The target is a SUF system NifU family Fe-S cluster assembly protein from *Roseimicrobium*.

Target sequence: MLTPEVCEAVLRDHYRNPRHRGVCEGALQREKVENPACGDVVTLTLCLSSEPEPAITCARFEGAGCAASQAGASLVLSMVQGLKTEEASRLLDRFCEVMTSGSADPEAHHEEFGDAGALLSLARFPARVVCATLAAQLLRAVLAEQG

Starting binder, a minibinder of 66 residues: SNEYKEALRRIVLEGGADEEGAIEVYEELLEIMKAEGYSGEDKFDFLLYAMRILEEVEERERKKRQ

The predicted pose of the binder on its target:
């Protein structure tokens, strides 16, 4: 259940105890995005399996910025770990679409996004949406280039 | 901190702001907090509080239509 109280707890937990922070060992892909309005920076490293349909074997972030960008990166990278890149791309496209829609009910998307659905509680704050989706936007762009 | 939460509640709820107005007040207060050097955790806690204020604004607006 992603009640308002649970969403707050999830967001606070991922801010205080971010998952997947760091650098993927051996990664050749190091991508960076910056939010010019607030100066938030997210850097991603990514490792994929060597298969016809590659899977994400490691996705990690580093960054300095607001709590929304840190919690956003933590939740988004947790959501996509181990997924095939095609599946991750579809999920990230959908997530960004809902986040930028201007309003969304976290509970309505809990099955679809898991705990990352807690980020939807920020959808009504346009400037927070930009911060909260930095990692998702960067990752979807990186995955779109994998062809 | 508590003073920004109190200011948001007073301006928005006692002042009768709609959702758009509440978001604007939140963003203005956040900019002041940034300029005064508040921690990331304090600003995040303020954001979470603002989410609760918006829930109250929406409930008030819904009741007005009834």
């Amino acid at each position: 259940m992603l009640t308002p109280e649970v969403c707050e707890a999830v967001l606070r937990d991922h801010y205080r105890n971010p998952r997947h922070r760091g650098v993927c060992e051996g990664a050749l892909q190091r991508e960076k995005v910056e939010n010019p309005a607030c100066g938030d920076v997210v850097t991603l490293t990514l490792c994929l399996s060597s298969e016809p349909e590659p899977a994400i074997t490691c996705a990690r972030f580093e960054g300095a910025g607001c709590a929304a960008s840190q919690a956003g990166a933590s939740l988004v990278l947790s959501m996509v770990q181990g997924l095939k890149t095609e599946e991750a791309s579809r999920l990230l496209d959908r997530f960004c679409e809902v986040m930028t829609s201007g309003s969304a009910d976290p509970e309505a998307h809990h099955e679809e996004f898991g705990d990352a659905g807690a980020l939807l509680s920020l959808a009504r704050f346009p400037a927070r949406v930009v911060c909260a989706t930095l990692a998702a936007q960067l990752l979807r762009a990186v995955l779109a280039e994998q062809g | 901190s508590n003073e920004y939460k109190e200011a948001l509640r007073r301006i928005v709820l006692e002042g009768g702001a709609d959702e758009e107005g509440a978001i604007e007040v939140y963003e203005e207060l956040l900019e002041i907090m940034k300029a005064e050097g508040y921690s990331g955790e304090d600003k995040f806690d303020f954001l979470l509080y603002a989410m609760r204020i918006l829930e109250e604004v929406e409930e008030r607006e819904r009741k007005k239509r009834q």

Both the structures and the effects on binding described here were computed from models, and none of it has been tested in the laboratory.

## Trial 1: position 58

The first mutation was E to Q at position 58, on the binder's helix 3. In the starting design, which served as the first reference, E58 lay against the target's R124 and formed a salt bridge with it. Glutamine is nearly the same size but carries no charge.

Predicted affinity was essentially unchanged, and the starting design remained the reference. Q58 made only slight contact with R124. The loss of the charge pair cost little in the prediction, perhaps because a salt bridge at this position adds little net stability.

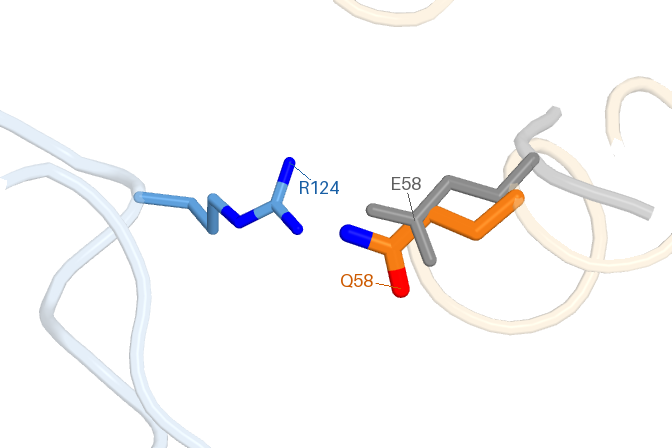
E to Q at position 58, with the old side chain in gray, the new one in orange and the target's R124 in blue. Here and below, any dashes link polar atoms that lie close in one sampled model; a bond that most other predictions lack is treated as absent in the text.

## Trial 2: position 51

Next came M to K at position 51, also on helix 3. M51 rested against S121 and F125 of the target, so the mutation put a positive charge where a flexible, nonpolar side chain had been.

This variant is predicted to weaken binding greatly, and the reference stayed as it was. The model gave no reliable placement for the variant, so its contacts cannot be described. A likely reason is the cost of burying a charged lysine beside a nonpolar surface.

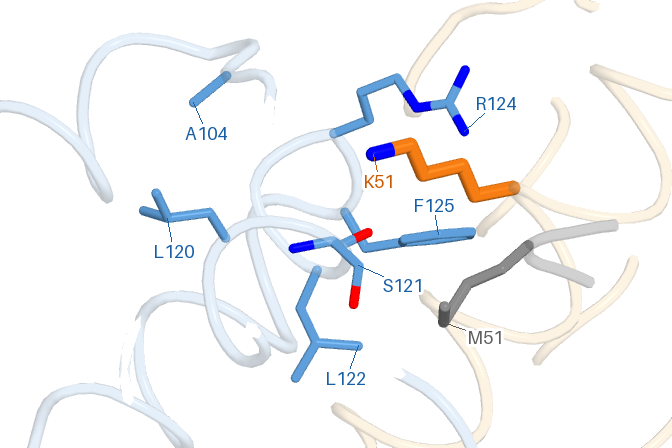
M to K at position 51, laid onto the earlier design's pose, with target residues A104, L120, S121, L122, R124 and F125.

## Trial 3: positions 45 and 54

Two helix 3 mutations were made together: D to Q at position 45 and L to F at position 54. D45 formed a salt bridge with the target's R12, while L54 sat against R124 and F125. One mutation removed a charge, and the other put a larger aromatic ring in place of leucine.

Computed binding went down sharply, so neither mutation was kept. With no dependable pose for either new residue, the contacts do not explain the drop, and the pair cannot be separated from this variant alone.

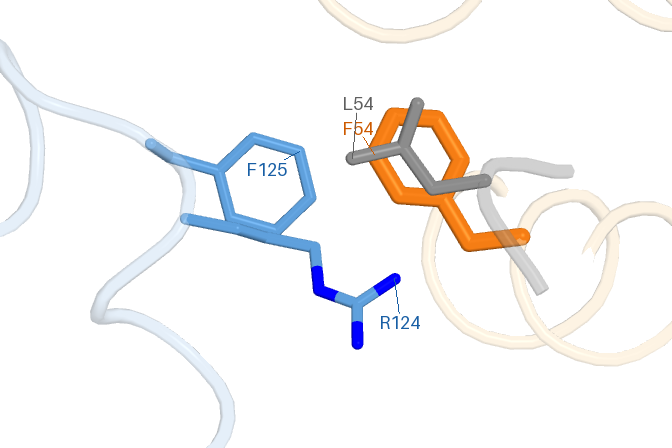
L to F at position 54, shown with R124 and F125 of the target.

## Trial 4: position 58

Position 58 was revisited with E to L. The reference still had E58 there, touching and salt-bridged to the target's R124. Leucine gives up the charge entirely and offers a compact nonpolar side chain.

The variant scored above the reference by a plain margin and became the new reference. L58 still lay against R124, although L47 elsewhere on helix 3 lost its contact with F125. Leucine may do well here because it can cover the nonpolar part of the arginine side chain without a charged group having to shed water.

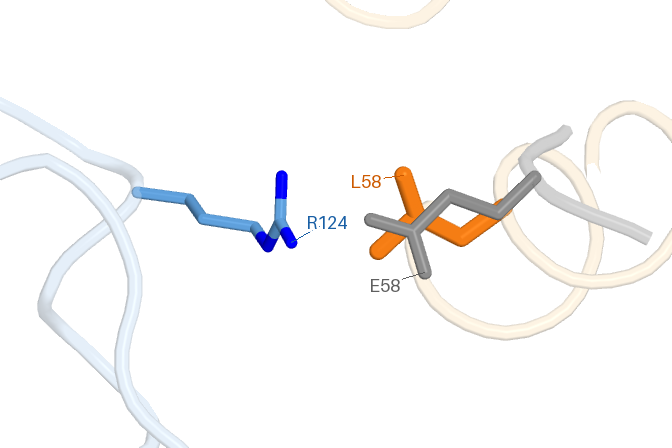
E to L at position 58, beside the target's R124.

## Trial 5: position 58

The same position then received L to W, starting from the reference with L58 against R124. Tryptophan is also largely nonpolar, but it is much bulkier and aromatic.

The variant is expected to reduce affinity by a large amount, and L58 was retained. W58 still touched R124, so the loss of that contact is not the explanation. The size of the ring system is the more likely problem.

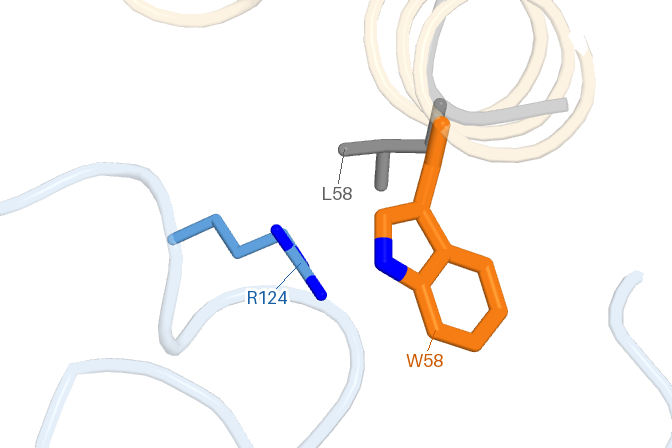
L to W at position 58, beside the target's R124.

## Trial 6: positions 19 and 23

Attention moved to helix 2 of the binder, with E to D at position 19 and I to T at position 23. E19 both touched and salt-bridged R124, and I23 lay against R124 and F125. The first mutation shortened an acidic side chain; the second replaced a nonpolar one with a smaller, partly polar one.

Predicted affinity decreased severely, leaving the reference in place. D19 kept the salt bridge but lost the broader contact with R124, and T23 kept only F125. Reduced nonpolar cover at position 23 may have contributed, but the two effects were not isolated.

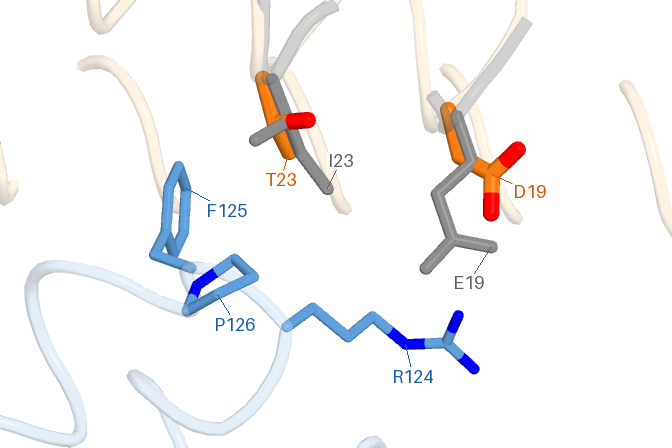
E to D at position 19 and I to T at position 23, with target residues R124, F125 and P126.

## Trial 7: positions 23 and 48

This variant combined I to F at position 23 with L to N at position 48. I23 touched the target's R124 and F125, and L48, on helix 3, lay against E8, L11 and R12. One side chain became larger and aromatic, the other polar.

The variant scored far below the reference and was not carried forward. Neither new side chain could be placed with confidence. Asparagine is a poor substitute for leucine in nonpolar contacts, which may be part of the cause, but the share due to F23 is unknown.

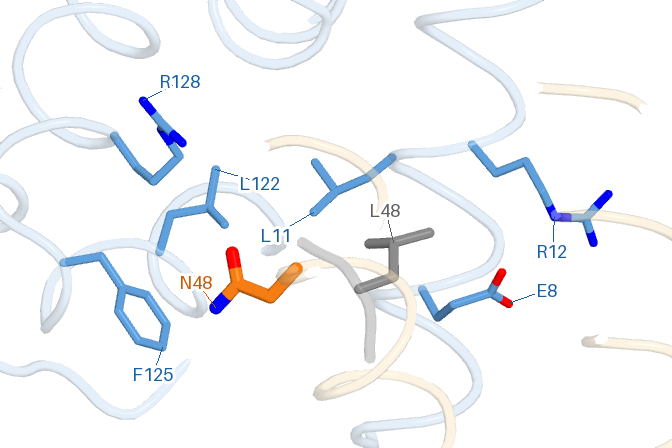
L to N at position 48, with target residues E8, L11, R12, L122, F125 and R128.

## Trial 8: position 45

D to N at position 45 tested this site by itself. D45 was salt-bridged to the target's R12, and asparagine has almost the same shape without the charge.

There was little to separate the variant from the reference in computed binding, and D45 stayed. N45 made only faint contact with R12. As at position 58, losing a charge pair had little predicted effect, which suggests that this salt bridge is not a major contributor.

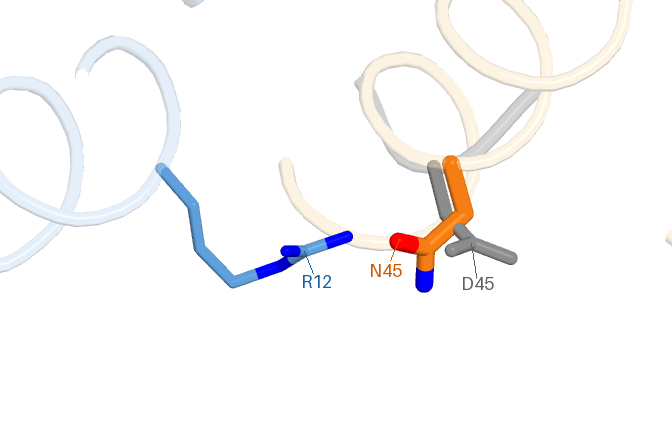
D to N at position 45, beside the target's R12.

## Trial 9: positions 26 and 51

Here Y to Q at position 26 was paired with M to Y at position 51. Y26, on helix 2, lay against the target's F125; M51 touched L11, L122 and F125.

The pair is predicted to weaken binding greatly, so both original residues remained. Q26 still met F125, but Y51 shifted to P4 and S121. The disturbance spread: E27 lost its salt bridge with R128 and A50 lost F125, while F44 gained A68 and L47 gained F125. The rigid tyrosine ring may not fit where methionine did, though Q26 could also be to blame.

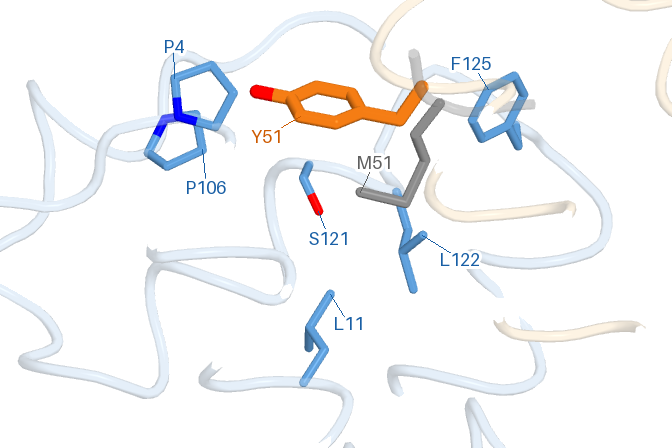
M to Y at position 51, with target residues P4, L11, P106, S121, L122 and F125.

## Trial 10: positions 23 and 58

The mutations were I to L at position 23 and L to G at position 58. In the reference, I23 touched R124 and F125, and L58 covered R124. The first exchanged one nonpolar side chain for another of equal size; the second removed a side chain altogether.

Computed binding went down, by less than in the preceding trial, and the reference did not change. L23 kept both of its contacts, whereas G58 had no lasting contact with the target. E55 gained a salt bridge with R124 and L47 gained F125, without restoring the score. The missing side chain at position 58 is the likelier cause, though this was not shown separately.

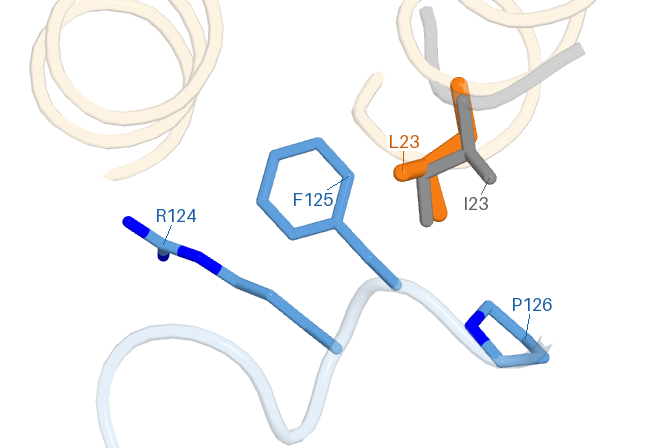
I to L at position 23, with target residues R124, F125 and P126.

## Trial 11: position 54

L to V at position 54 trimmed a side chain that lay against the target's R124 and F125, while keeping it nonpolar.

Predicted affinity hardly moved, and L54 was kept. V54 held on to F125 but no longer reached R124. The contact with F125 may be the more useful of the two, since a smaller nonpolar residue that preserved it did about as well.

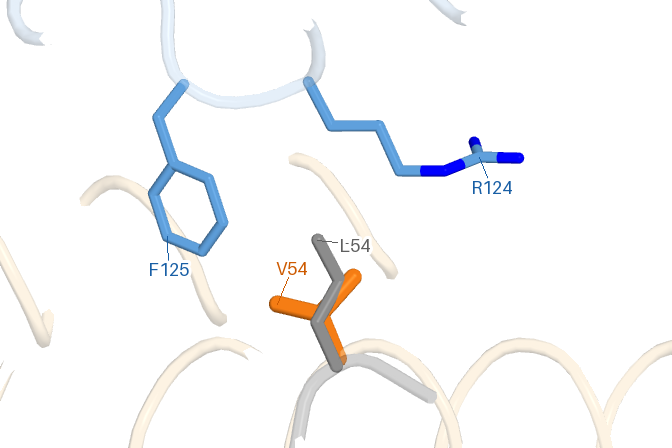
L to V at position 54, with R124 and F125 of the target.

## Trial 12: positions 40 and 44

Two positions on helix 3 changed together: G to Q at position 40 and F to L at position 44. G40 made only marginal contact with the target's Y15, while F44 touched L11, R12, Y15 and A67.

The variant is expected to enhance affinity, and both mutations were carried into the new reference. The side chain of Q40 lay against Y15 and C66 and hydrogen-bonded to the backbone of G65 and A67. L44 kept R12, Y15 and A67 but gave up L11. Elsewhere, Y26 gained R128 and M51 lost L11. The polar contacts of Q40 offer a plausible reason, but the gain belongs to the pair.

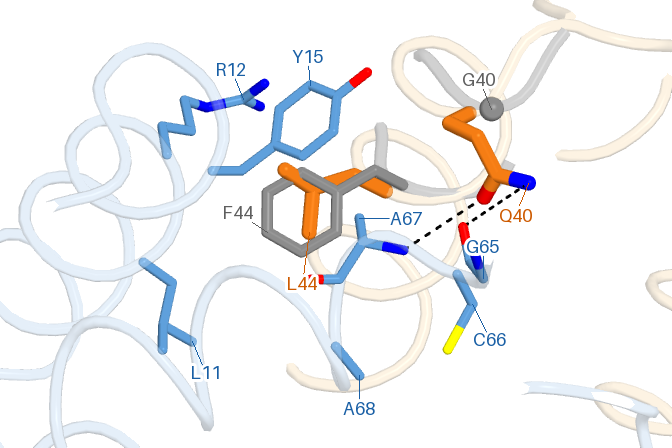
G to Q at position 40 and F to L at position 44, with target residues L11, R12, Y15, G65, C66, A67 and A68.

## Trial 13: positions 23 and 55

I to V at position 23 was joined by E to R at position 55. I23 now touched only the target's F125, and E55, on helix 3, had no lasting contact with the target.

Predicted affinity increased, and this variant became the reference. V23 preserved the contact with F125, and R55 lay against P4. E19 regained its contact with R124 and M51 regained L11, while L48 lost R12. The longer reach of arginine may have helped, but the separate contributions are unknown.

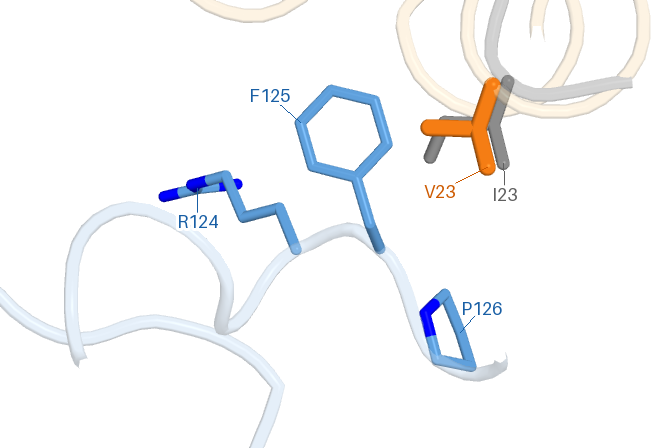
I to V at position 23, with target residues R124, F125 and P126.

## Trial 14: positions 23 and 55

The same two positions changed again, with V to S at position 23 and R to F at position 55. V23 was in contact with F125 of the target, and R55 with P4.

This variant scored far below the reference, which kept V23 and R55. S23 only grazed R124, F125 and P126, while F55 still lay against P4. L48 gained L11, but Q40 lost Y15 and M51 lost F125. Small, polar serine probably covers F125 poorly, though F55 may also have done harm.

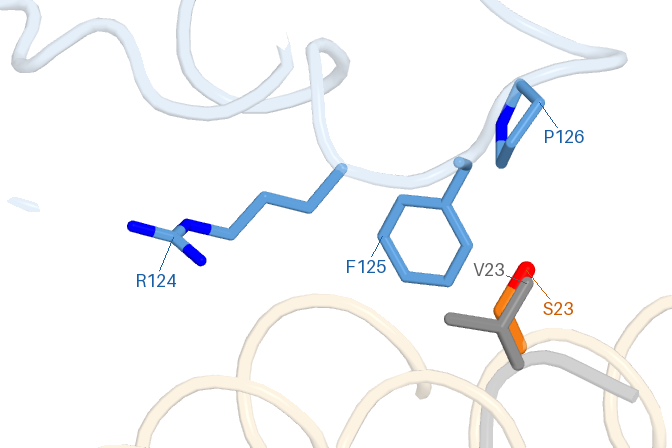
V to S at position 23, with target residues R124, F125 and P126.

## Trial 15: position 26

Y to F at position 26 removed a single hydroxyl group from a helix 2 residue that touched the target's F125 and R128.

The prediction showed no meaningful difference, and Y26 stayed. F26 kept both contacts. The aromatic ring appears to do most of the work at this position, with little need for the hydroxyl.

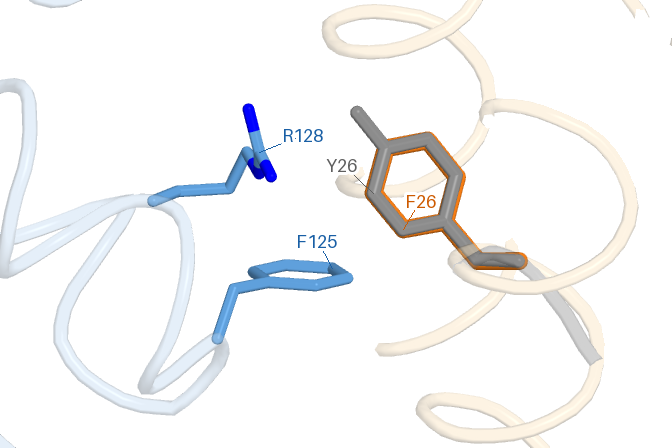
Y to F at position 26, with F125 and R128 of the target.

## Trial 16: positions 48 and 58

On helix 3, L to W at position 48 was combined with L to D at position 58. L48 lay against the target's E8, and L58 against R124.

The variant came out level with the reference, so the two leucines were kept. W48 touched C7, E8 and S121, and D58 formed a salt bridge with R124. Against these gains, D45 came close to the like-charged E8, E19 lost its contact with R124, and L44 lost Y15; M51 exchanged L11 for S121. New and lost contacts may have offset each other.

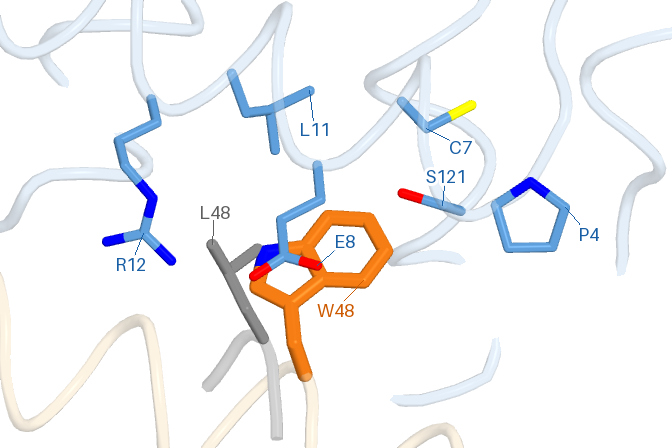
L to W at position 48, with target residues P4, C7, E8, L11, R12 and S121.

## Trial 17: positions 27 and 44

This variant carried E to K at position 27, on helix 2, and L to V at position 44, on helix 3. E27 formed a salt bridge with the target's R128; L44 touched R12, Y15 and A67.

Computed binding fell steeply, and neither mutation was adopted. No trustworthy pose was available for the new residues. Placing lysine near the positively charged R128 would be expected to cause repulsion, but the effect of V44 was not separated from it.

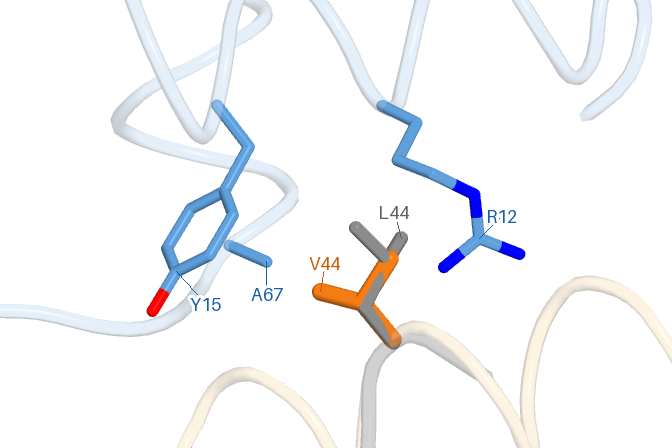
L to V at position 44, laid onto the earlier design's pose, with target residues R12, Y15 and A67.

## Trial 18: positions 44 and 52

The last variant paired L to F at position 44 with R to Y at position 52. L44 touched R12, Y15 and A67 of the target, while R52 lay against E8 and formed a salt bridge with it.

The pair is predicted to weaken binding, by a plain rather than a large margin, and the reference stood. F44 touched L11, Y15 and A67, but Y52 had no lasting contact with the target. L48 gained R12, and Q40 lost Y15. Loss of the charge pair with E8 is a reasonable explanation, though F44 may have contributed.

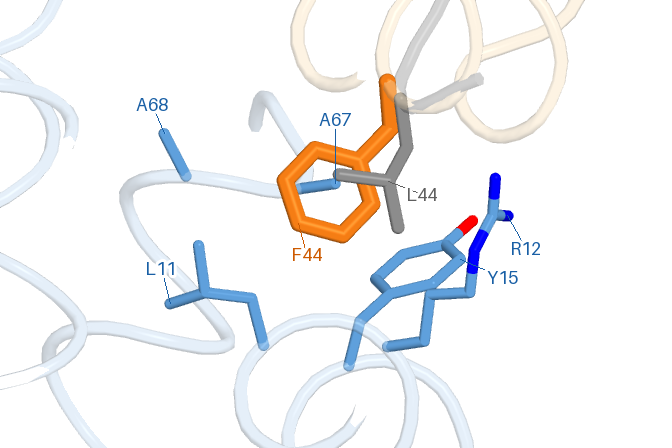
L to F at position 44, with target residues L11, R12, Y15, A67 and A68.

## The overall best design

The best design was the variant from trial 13. It differs from the start by I23V, G40Q, F44L, E55R and E58L, and is predicted to bind far more strongly than the starting design.

Final binder sequence: SNEYKEALRRIVLEGGADEEGAVEVYEELLEIMKAEGYSQEDKLDFLLYAMRILREVLERERKKRQ

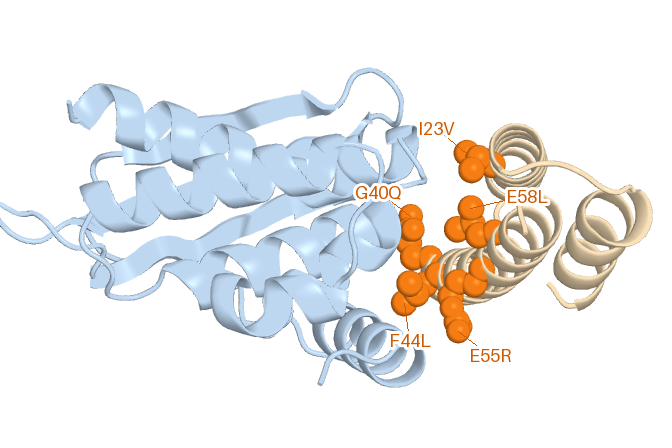
The whole final complex, with the target in pale blue, the binder in pale orange and the side chains that differ from the start as orange spheres.

## What this target wants from a binder

The predictions favor a nonpolar center facing the target's F125, built from V23, Y26, A50, M51 and L54 of the binder. Position 51 gives the clearest warning, since lysine alone was strongly unfavorable there. Position 54 tolerated valine, and position 26 tolerated phenylalanine, so an aromatic ring suits the latter. At position 23, valine was part of an improvement, while threonine and serine both appeared in much weaker pairs; a nonpolar residue is the safer choice.

Near R124, position 58 favored leucine over glutamate, glutamine and tryptophan in single mutations. Bulk is best avoided there. Aspartate held level only alongside W48, so it is not excluded.

Around Y15 and the loop at G65 to A67, Q40 and L44 make a promising combination: a polar side chain that can hydrogen-bond to the target's backbone, next to a medium-sized nonpolar one. Their individual shares remain unresolved. R55, which reaches P4, likewise earned its place only together with V23.

Charge is best matched to the target, but not every salt bridge deserves equal weight. Neutral asparagine at position 45 cost almost nothing despite losing the pairing with R12. Keeping E27 opposite R128 and R52 opposite E8 is prudent, because variants lacking them did worse, though each also carried a change at position 44.